Designing a nanobody against a PilZ domain-containing protein

The target is a PilZ domain-containing protein from Rhodospirillaceae: MNLTISGREPRRWSRQTCGSEGVLASEAGEVPVTMLDASRGGFKLRFTPDPLALGMLTPLPRDLHVITASQQIYPSTVLWIKDGLAGCRFYQHQSLDDIAILMTSPFRLQPLDMPV

The starting nanobody, numbered sequentially like the target, is: QVQLVESGGGLVQAGDSLRLSCAASGRTDDLLAMAWFRQAPGKEREFVAAILLFSGRTYYADSVRGRFTISKDNAKNTVNLRMNSLKSEDTAIYYCAAVSIYNLRLTRSTSSFDYWGQGTQVTVSS

A model of the two together, with the target as the first chain:
Amino acid sequence: MNLTISGREPRRWSRQTCGSEGVLASEAGEVPVTMLDASRGGFKLRFTPDPLALGMLTPLPRDLHVITASQQIYPSTVLWIKDGLAGCRFYQHQSLDDIAILMTSPFRLQPLDMPV
Amino acid sequence: QVQLVESGGGLVQAGDSLRLSCAASGRTDDLLAMAWFRQAPGKEREFVAAILLFSGRTYYADSVRGRFTISKDNAKNTVNLRMNSLKSEDTAIYYCAAVSIYNLRLTRSTSSFDYWGQGTQVTVSS
């Protein structure tokens, strides 16, 4: 008689609840991105590092707008990129309410440049 | 509302250097970028240089790249244009321009800019 309790590992939920889905978009096209976390001063993005995405996020530092579905605009700068992650800083510190919106709602990133 | 005031224009000889300044006042915390444009007699107003105020990233017309330098003074909401190796074709009225952080289509066109100064004359004699 073998009395064995099934060893089912409980799922670990350390940081999986972070992230809202958005798009990084320009005249060249659109790629999906995820906002992994955000604070009053900045946020972190995850993206697939293909040439389209890298072209929109570089050269560093790269200014961009974060735009919500309600058309709120958060000017920001991409400061670093590593392994499909990007670290970004807001021009101005944001309220906690705005951070909550960014972390729970769809958003759009629009890179800034000055084409001719 | 934002007000832009240019200074530093004048008459110089070819090869000289000159420094233009643009002081911004009013609701300047809503500005995304500042730029210089110029207009020679009989020509359209053309882009010279711009700076994104937060990152400091700069842009130049090909005709001035390497000779002109745009910079900002963080403490004074002032943008400067240092013009070296001036040529007679640099003779123009130089205009300061600025654009709001809410501008979703930023280009080097005059139509992208929300605020304008009255201009300062630069004359380069040979």

All structures and binding outcomes here are computational predictions, and none has been measured.

The first candidate, L52Y in the binder's CDR2, outperforms the starting design in silico. Leucine packs only against target D63. Tyrosine keeps that contact, reaches target L112 and M114, and hydrogen-bonds to the backbone of target D113. Its longer ring and hydroxyl probably suit this mix of nonpolar side chains and exposed backbone. This candidate becomes the reference.

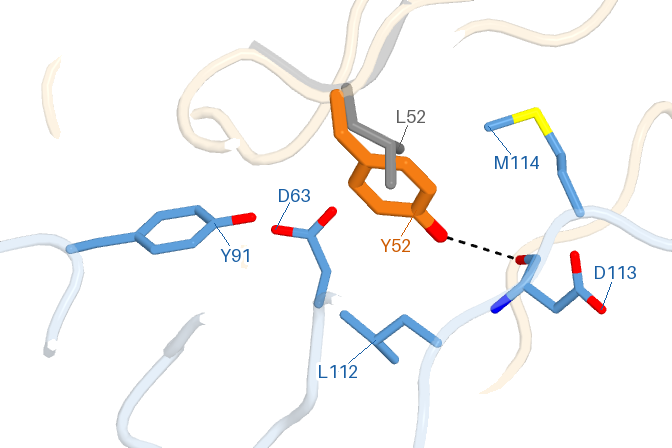
L52Y near target D63, L112, D113 and M114, with the old side chain gray, the new one orange and target residues blue. Only one of the repeated predictions is pictured each time, with dashes for its possible hydrogen bonds; a bond that most other predictions lack is treated as absent in the text.

T107L, in CDR3, is predicted to bind far worse. Threonine rests against target P115, while the leucine variant has no reliable modelled pose. The larger side chain may not fit there, and the reference keeps threonine.

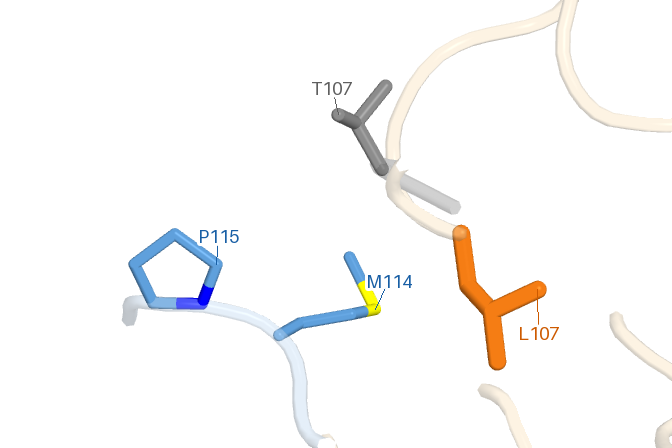
T107L beside target M114 and P115.

F54L/S55T, in CDR2, ranks far lower and is dropped. In the reference, binder F54 lies against target T77, R89 and Y91, while binder S55 touches target P61 and hydrogen-bonds to D63. The variant cannot be placed with confidence, and neither mutation can be blamed individually.

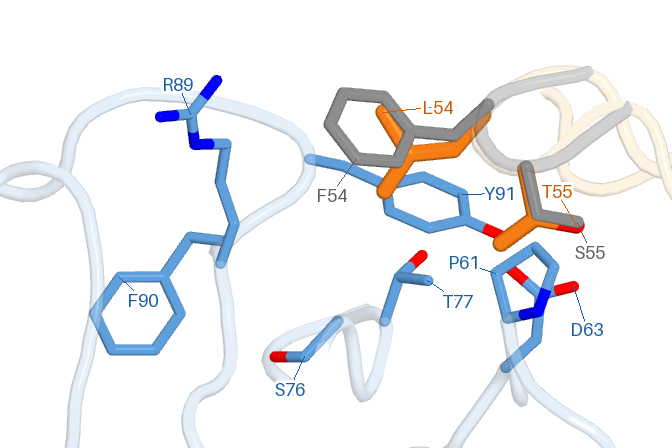
F54L/S55T laid onto the earlier pose, near target P61, D63, T77, R89 and Y91.

With F54R/S55G/N103K, the modelled interaction gets stronger. Arginine gives up target T77 and R89, but still packs on target Y91 and hydrogen-bonds to its backbone. Glycine loses target P61 and bonds to D63 through its own backbone. In CDR3, lysine only grazes target H65, as asparagine did. The three share the credit and enter the reference together.

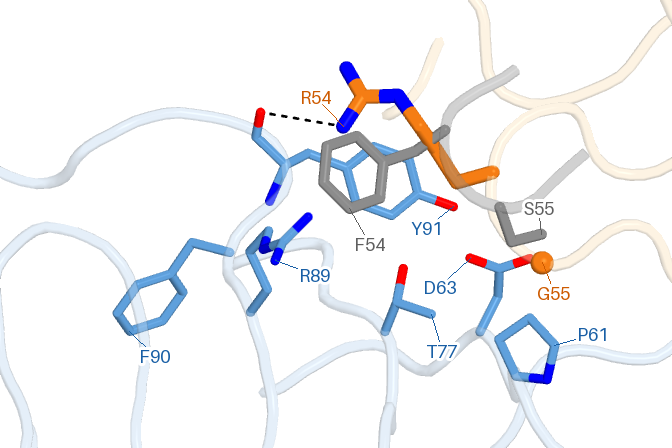
F54R/S55G near target P61, D63, T77, R89 and Y91.

G55T underperforms by a wide margin in silico. Threonine packs against target P61, R62 and D63, but glycine's hydrogen bond to D63 disappears, as does the bond from binder R108 to the backbone of target M114. The added packing perhaps fails to repay those losses. Glycine stays.

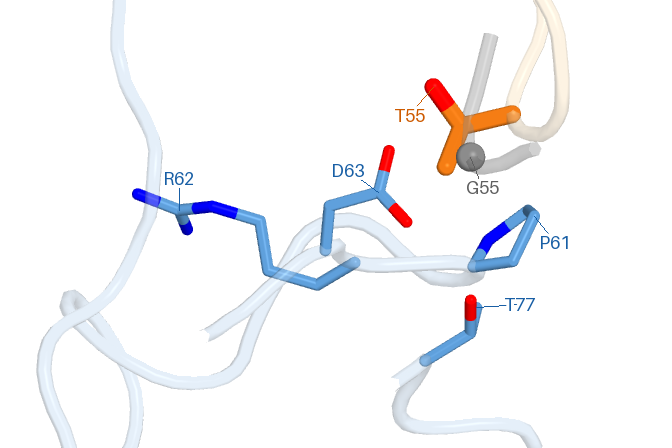
G55T among target P61, R62, D63 and T77.

L104H/L106D is predicted to destabilize the complex severely and is discarded. In CDR3, L104 packs on target I73 and makes a backbone hydrogen bond to target Q110, while L106 covers target M114. No dependable pose emerges for the variant. Polar replacements plausibly suit these greasy contacts poorly, though their effects cannot be separated.

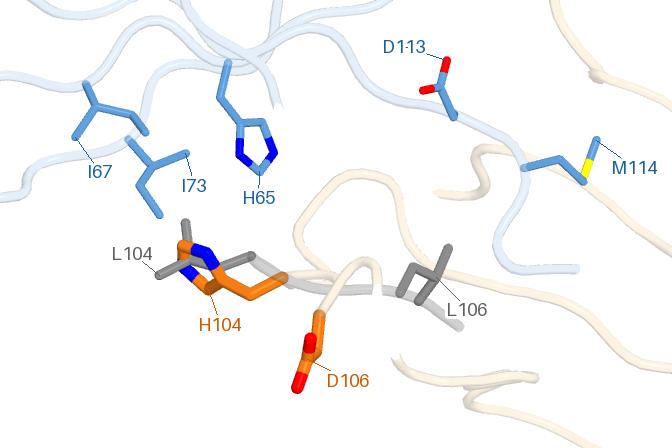
L104H/L106D near target H65, I67, I73, D113 and M114.

G55T/R108Q ranks higher and becomes the reference. Threonine again packs on target P61, R62 and D63, and this time also hydrogen-bonds to D63. Glutamine preserves arginine's packing on target M114, P115 and V116 and its bonds to the backbone of M114 and P115. Since G55T alone ranks far lower, R108Q makes the difference when threonine is present. Its own contacts do not explain why, but they suggest that this site needs no positive charge.

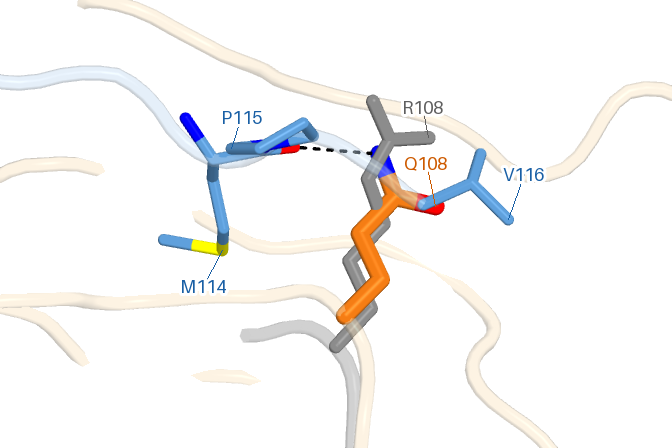
R108Q alongside target M114, P115 and V116.

Y59R/R105K/L106Y is predicted to bind much worse and is rejected. Binder Y59 hydrogen-bonds to target D113 and packs against D113 and M114, binder L106 also rests on M114, and binder R105 only brushes target E27. The variant lacks a trustworthy pose. Disturbed packing around the methionine is a possible cause.

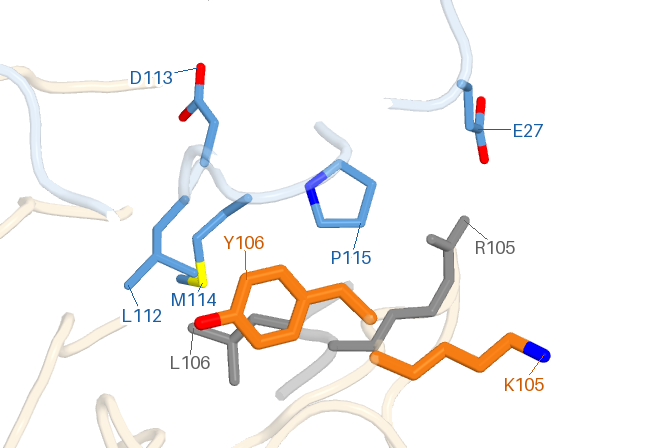
R105K/L106Y near target E27, L112, D113, M114 and P115.

Y52K makes the modelled interaction far weaker. Lysine forms a salt bridge with target D63 and a hydrogen bond to the backbone of target L112. However, tyrosine's packing across target L112, D113 and M114 and its bond to D113 vanish, and binder L32 in CDR1 loses target Y91 and L112. The ring's coverage seems worth more than a charge pair, and tyrosine remains.

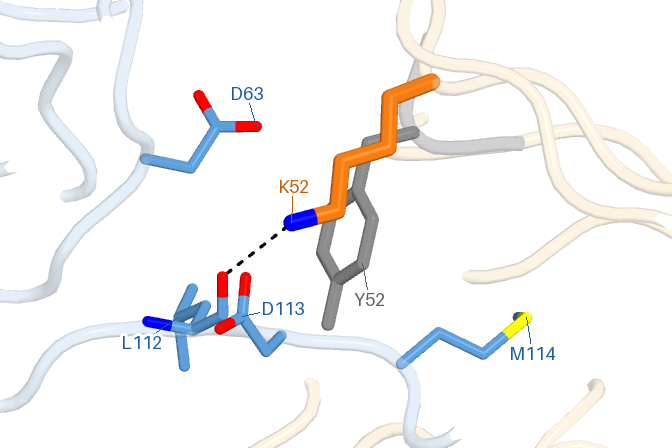
Y52K near target D63, L112, D113 and M114.

I101Y/L104D, in CDR3, underperforms in silico and is set aside. Isoleucine packs on target P75 and Y91 and makes a backbone hydrogen bond to target H65, whereas tyrosine keeps only P75. Aspartate loses leucine's packing on target I73 and the backbone bond to Q110. Binder Y102 also slips off target I73 and P75, so the pair appears to loosen this whole patch.

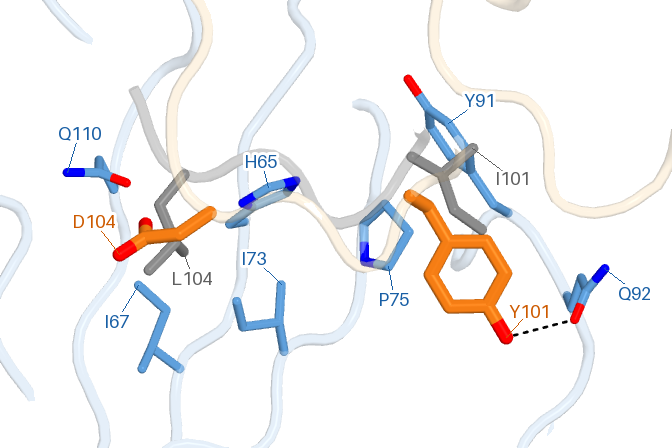
I101Y/L104D near target H65, I73, P75, Y91 and Q110.

Y102H is predicted to bind worse. Tyrosine covers target I73 and P75, but the smaller, more polar histidine scarcely reaches I73. Binder I101 also loses its backbone bond to target H65, suggesting that tyrosine helps hold the loop in place. The reference is unchanged.

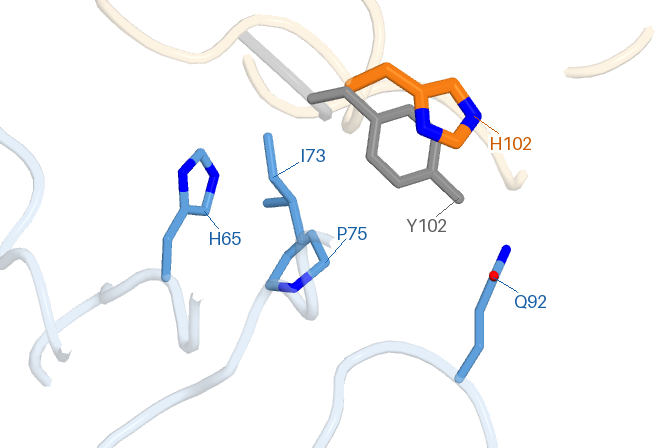
Y102H near target H65, I73, P75 and Q92.

R54Q/K103S ranks far lower and is not kept. Glutamine still packs on target Y91, and serine grazes target H65 as lysine does. Elsewhere, binder Y102 loses target P75 and binder F113 loses target M114. The mutations remove positive charge, but their direct contacts do not account for so large a drop.

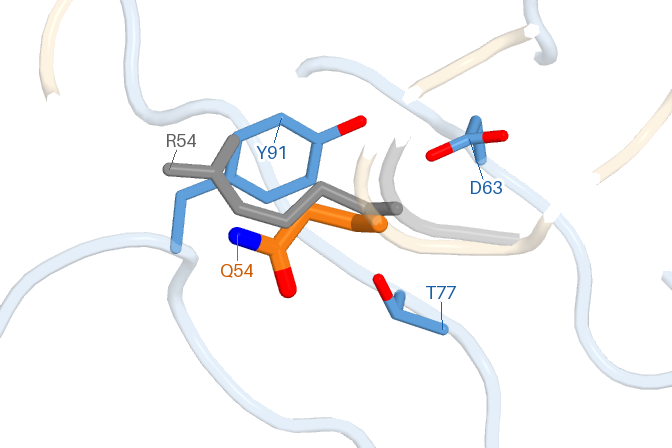
R54Q near target D63, T77 and Y91.

L32A/T55F/Q108R is predicted to destabilize the complex greatly and is abandoned. Alanine shortens the side chain that lies on target Y91 and L112, phenylalanine removes threonine's hydroxyl beside target D63, and arginine returns to the position facing target M114 through V116. Any of these could contribute, and no credible pose is available to inspect.

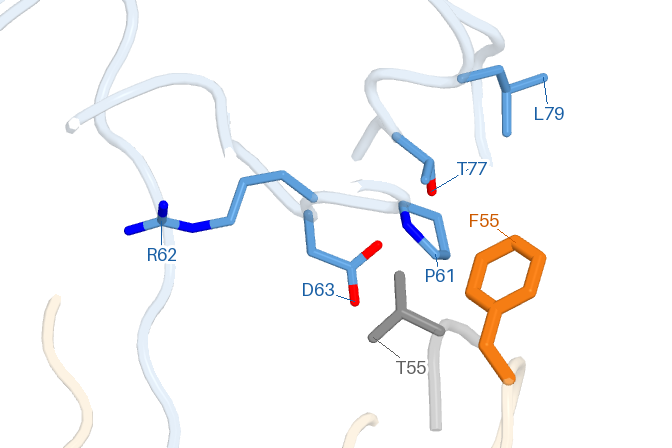
T55F near target P61, R62, D63, T77 and L79.

With T55P, the modelled interaction weakens and the binder shifts on the target. Threonine's contacts with target P61, R62 and D63 give way to proline packing on target Y91 and L112, which binder L32 no longer touches. Proline restricts the backbone and cannot donate a hydrogen bond to D63, which may explain the move. Threonine stays.

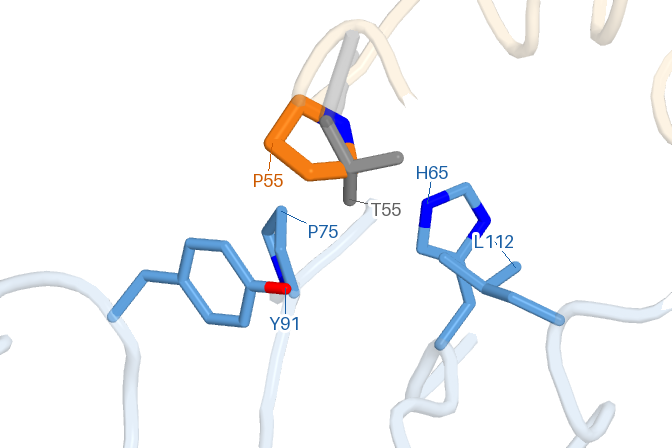
T55P near target H65, P75, Y91 and L112, with the old binder laid onto the new pose.

L106S/T107M underperforms heavily in silico and is discarded. The original residues pack on target M114 and P115 respectively, and the variant settles into no convincing pose. Serine offers less nonpolar surface, while methionine, like leucine earlier, enlarges position 107. Either could spoil the fit.

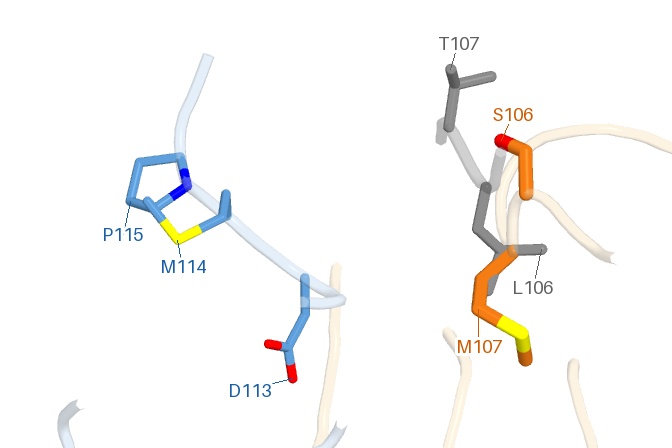
L106S/T107M beside target D113, M114 and P115.

S100D, in CDR3, is predicted to stabilize the complex and joins the reference. Neither serine nor aspartate makes a lasting contact with the target, so the contacts offer no explanation. An indirect effect on loop shape or charge is possible.

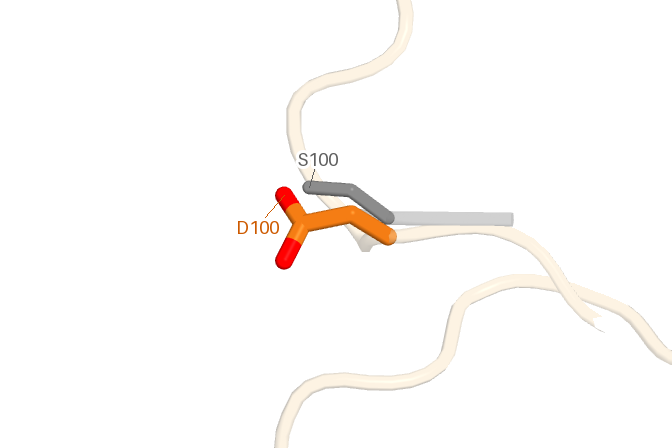
S100D, with no target residue close enough to be drawn.

Y102G is predicted to bind far worse and is not adopted. Glycine loses the packing on target I73 and P75, and binder I101 again loses its backbone bond to target H65, although binder K103 gains one. Together with histidine, this suggests that position 102 needs a large ring to cover the patch.

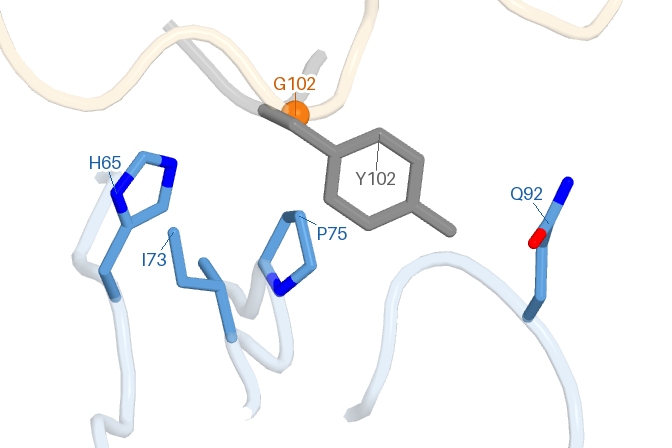
Y102G near target H65, I73, P75 and Q92.

Q108E ranks far lower, so glutamine stays. It lies along target M114, P115 and V116 and bonds to their stretch of backbone, while the glutamate variant yields no reliable pose. Glutamate is similar in shape, but negatively charged and unable to donate a side-chain hydrogen bond. Arginine and glutamine can both donate, which may be what this site requires.

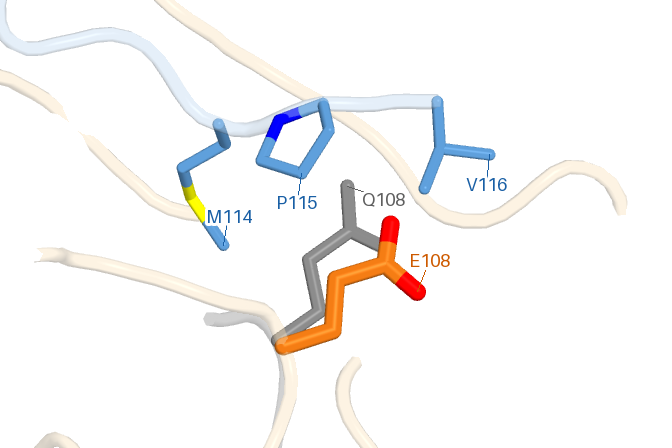
Q108E alongside target M114, P115 and V116.

The best design carries L52Y/F54R/S55T/S100D/N103K/R108Q and is predicted to bind far better than the start, with a confidently modelled interface. Its sequence is: QVQLVESGGGLVQAGDSLRLSCAASGRTDDLLAMAWFRQAPGKEREFVAAIYLRTGRTYYADSVRGRFTISKDNAKNTVNLRMNSLKSEDTAIYYCAAVDIYKLRLTQSTSSFDYWGQGTQVTVSS

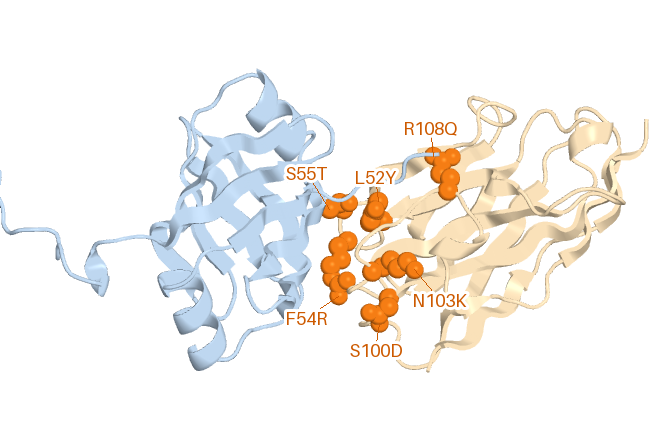
The final complex, with the target pale blue, the binder pale orange and side chains that differ from the start as orange spheres.

The predictions favor a binder that wraps the target's L112 to V116 segment. Binder F47, A50, Y52, Y59, L106, Q108 and F113 surround target M114, mostly with nonpolar or aromatic surfaces. Tyrosine is preferred at 52, the small threonine at 107, and a hydrogen-bond donor at 108.

On the target's I73, P75 and Y91, the predictions favor hydrophobic cover from binder L32, I101, Y102 and L104, supported by backbone bonds to target H65 and Q110. Beside target D63, they favor threonine at binder position 55 when glutamine occupies 108. Binder R54 and K103 are supported only as part of combined changes, and D100 helps for reasons the contacts do not reveal.

The predictions disfavor lysine at binder position 52, proline at 55, smaller residues at 102, leucine at 107 and glutamate at 108. Every candidate that replaces binder L104 or L106 also ranks lower, though each carries other mutations.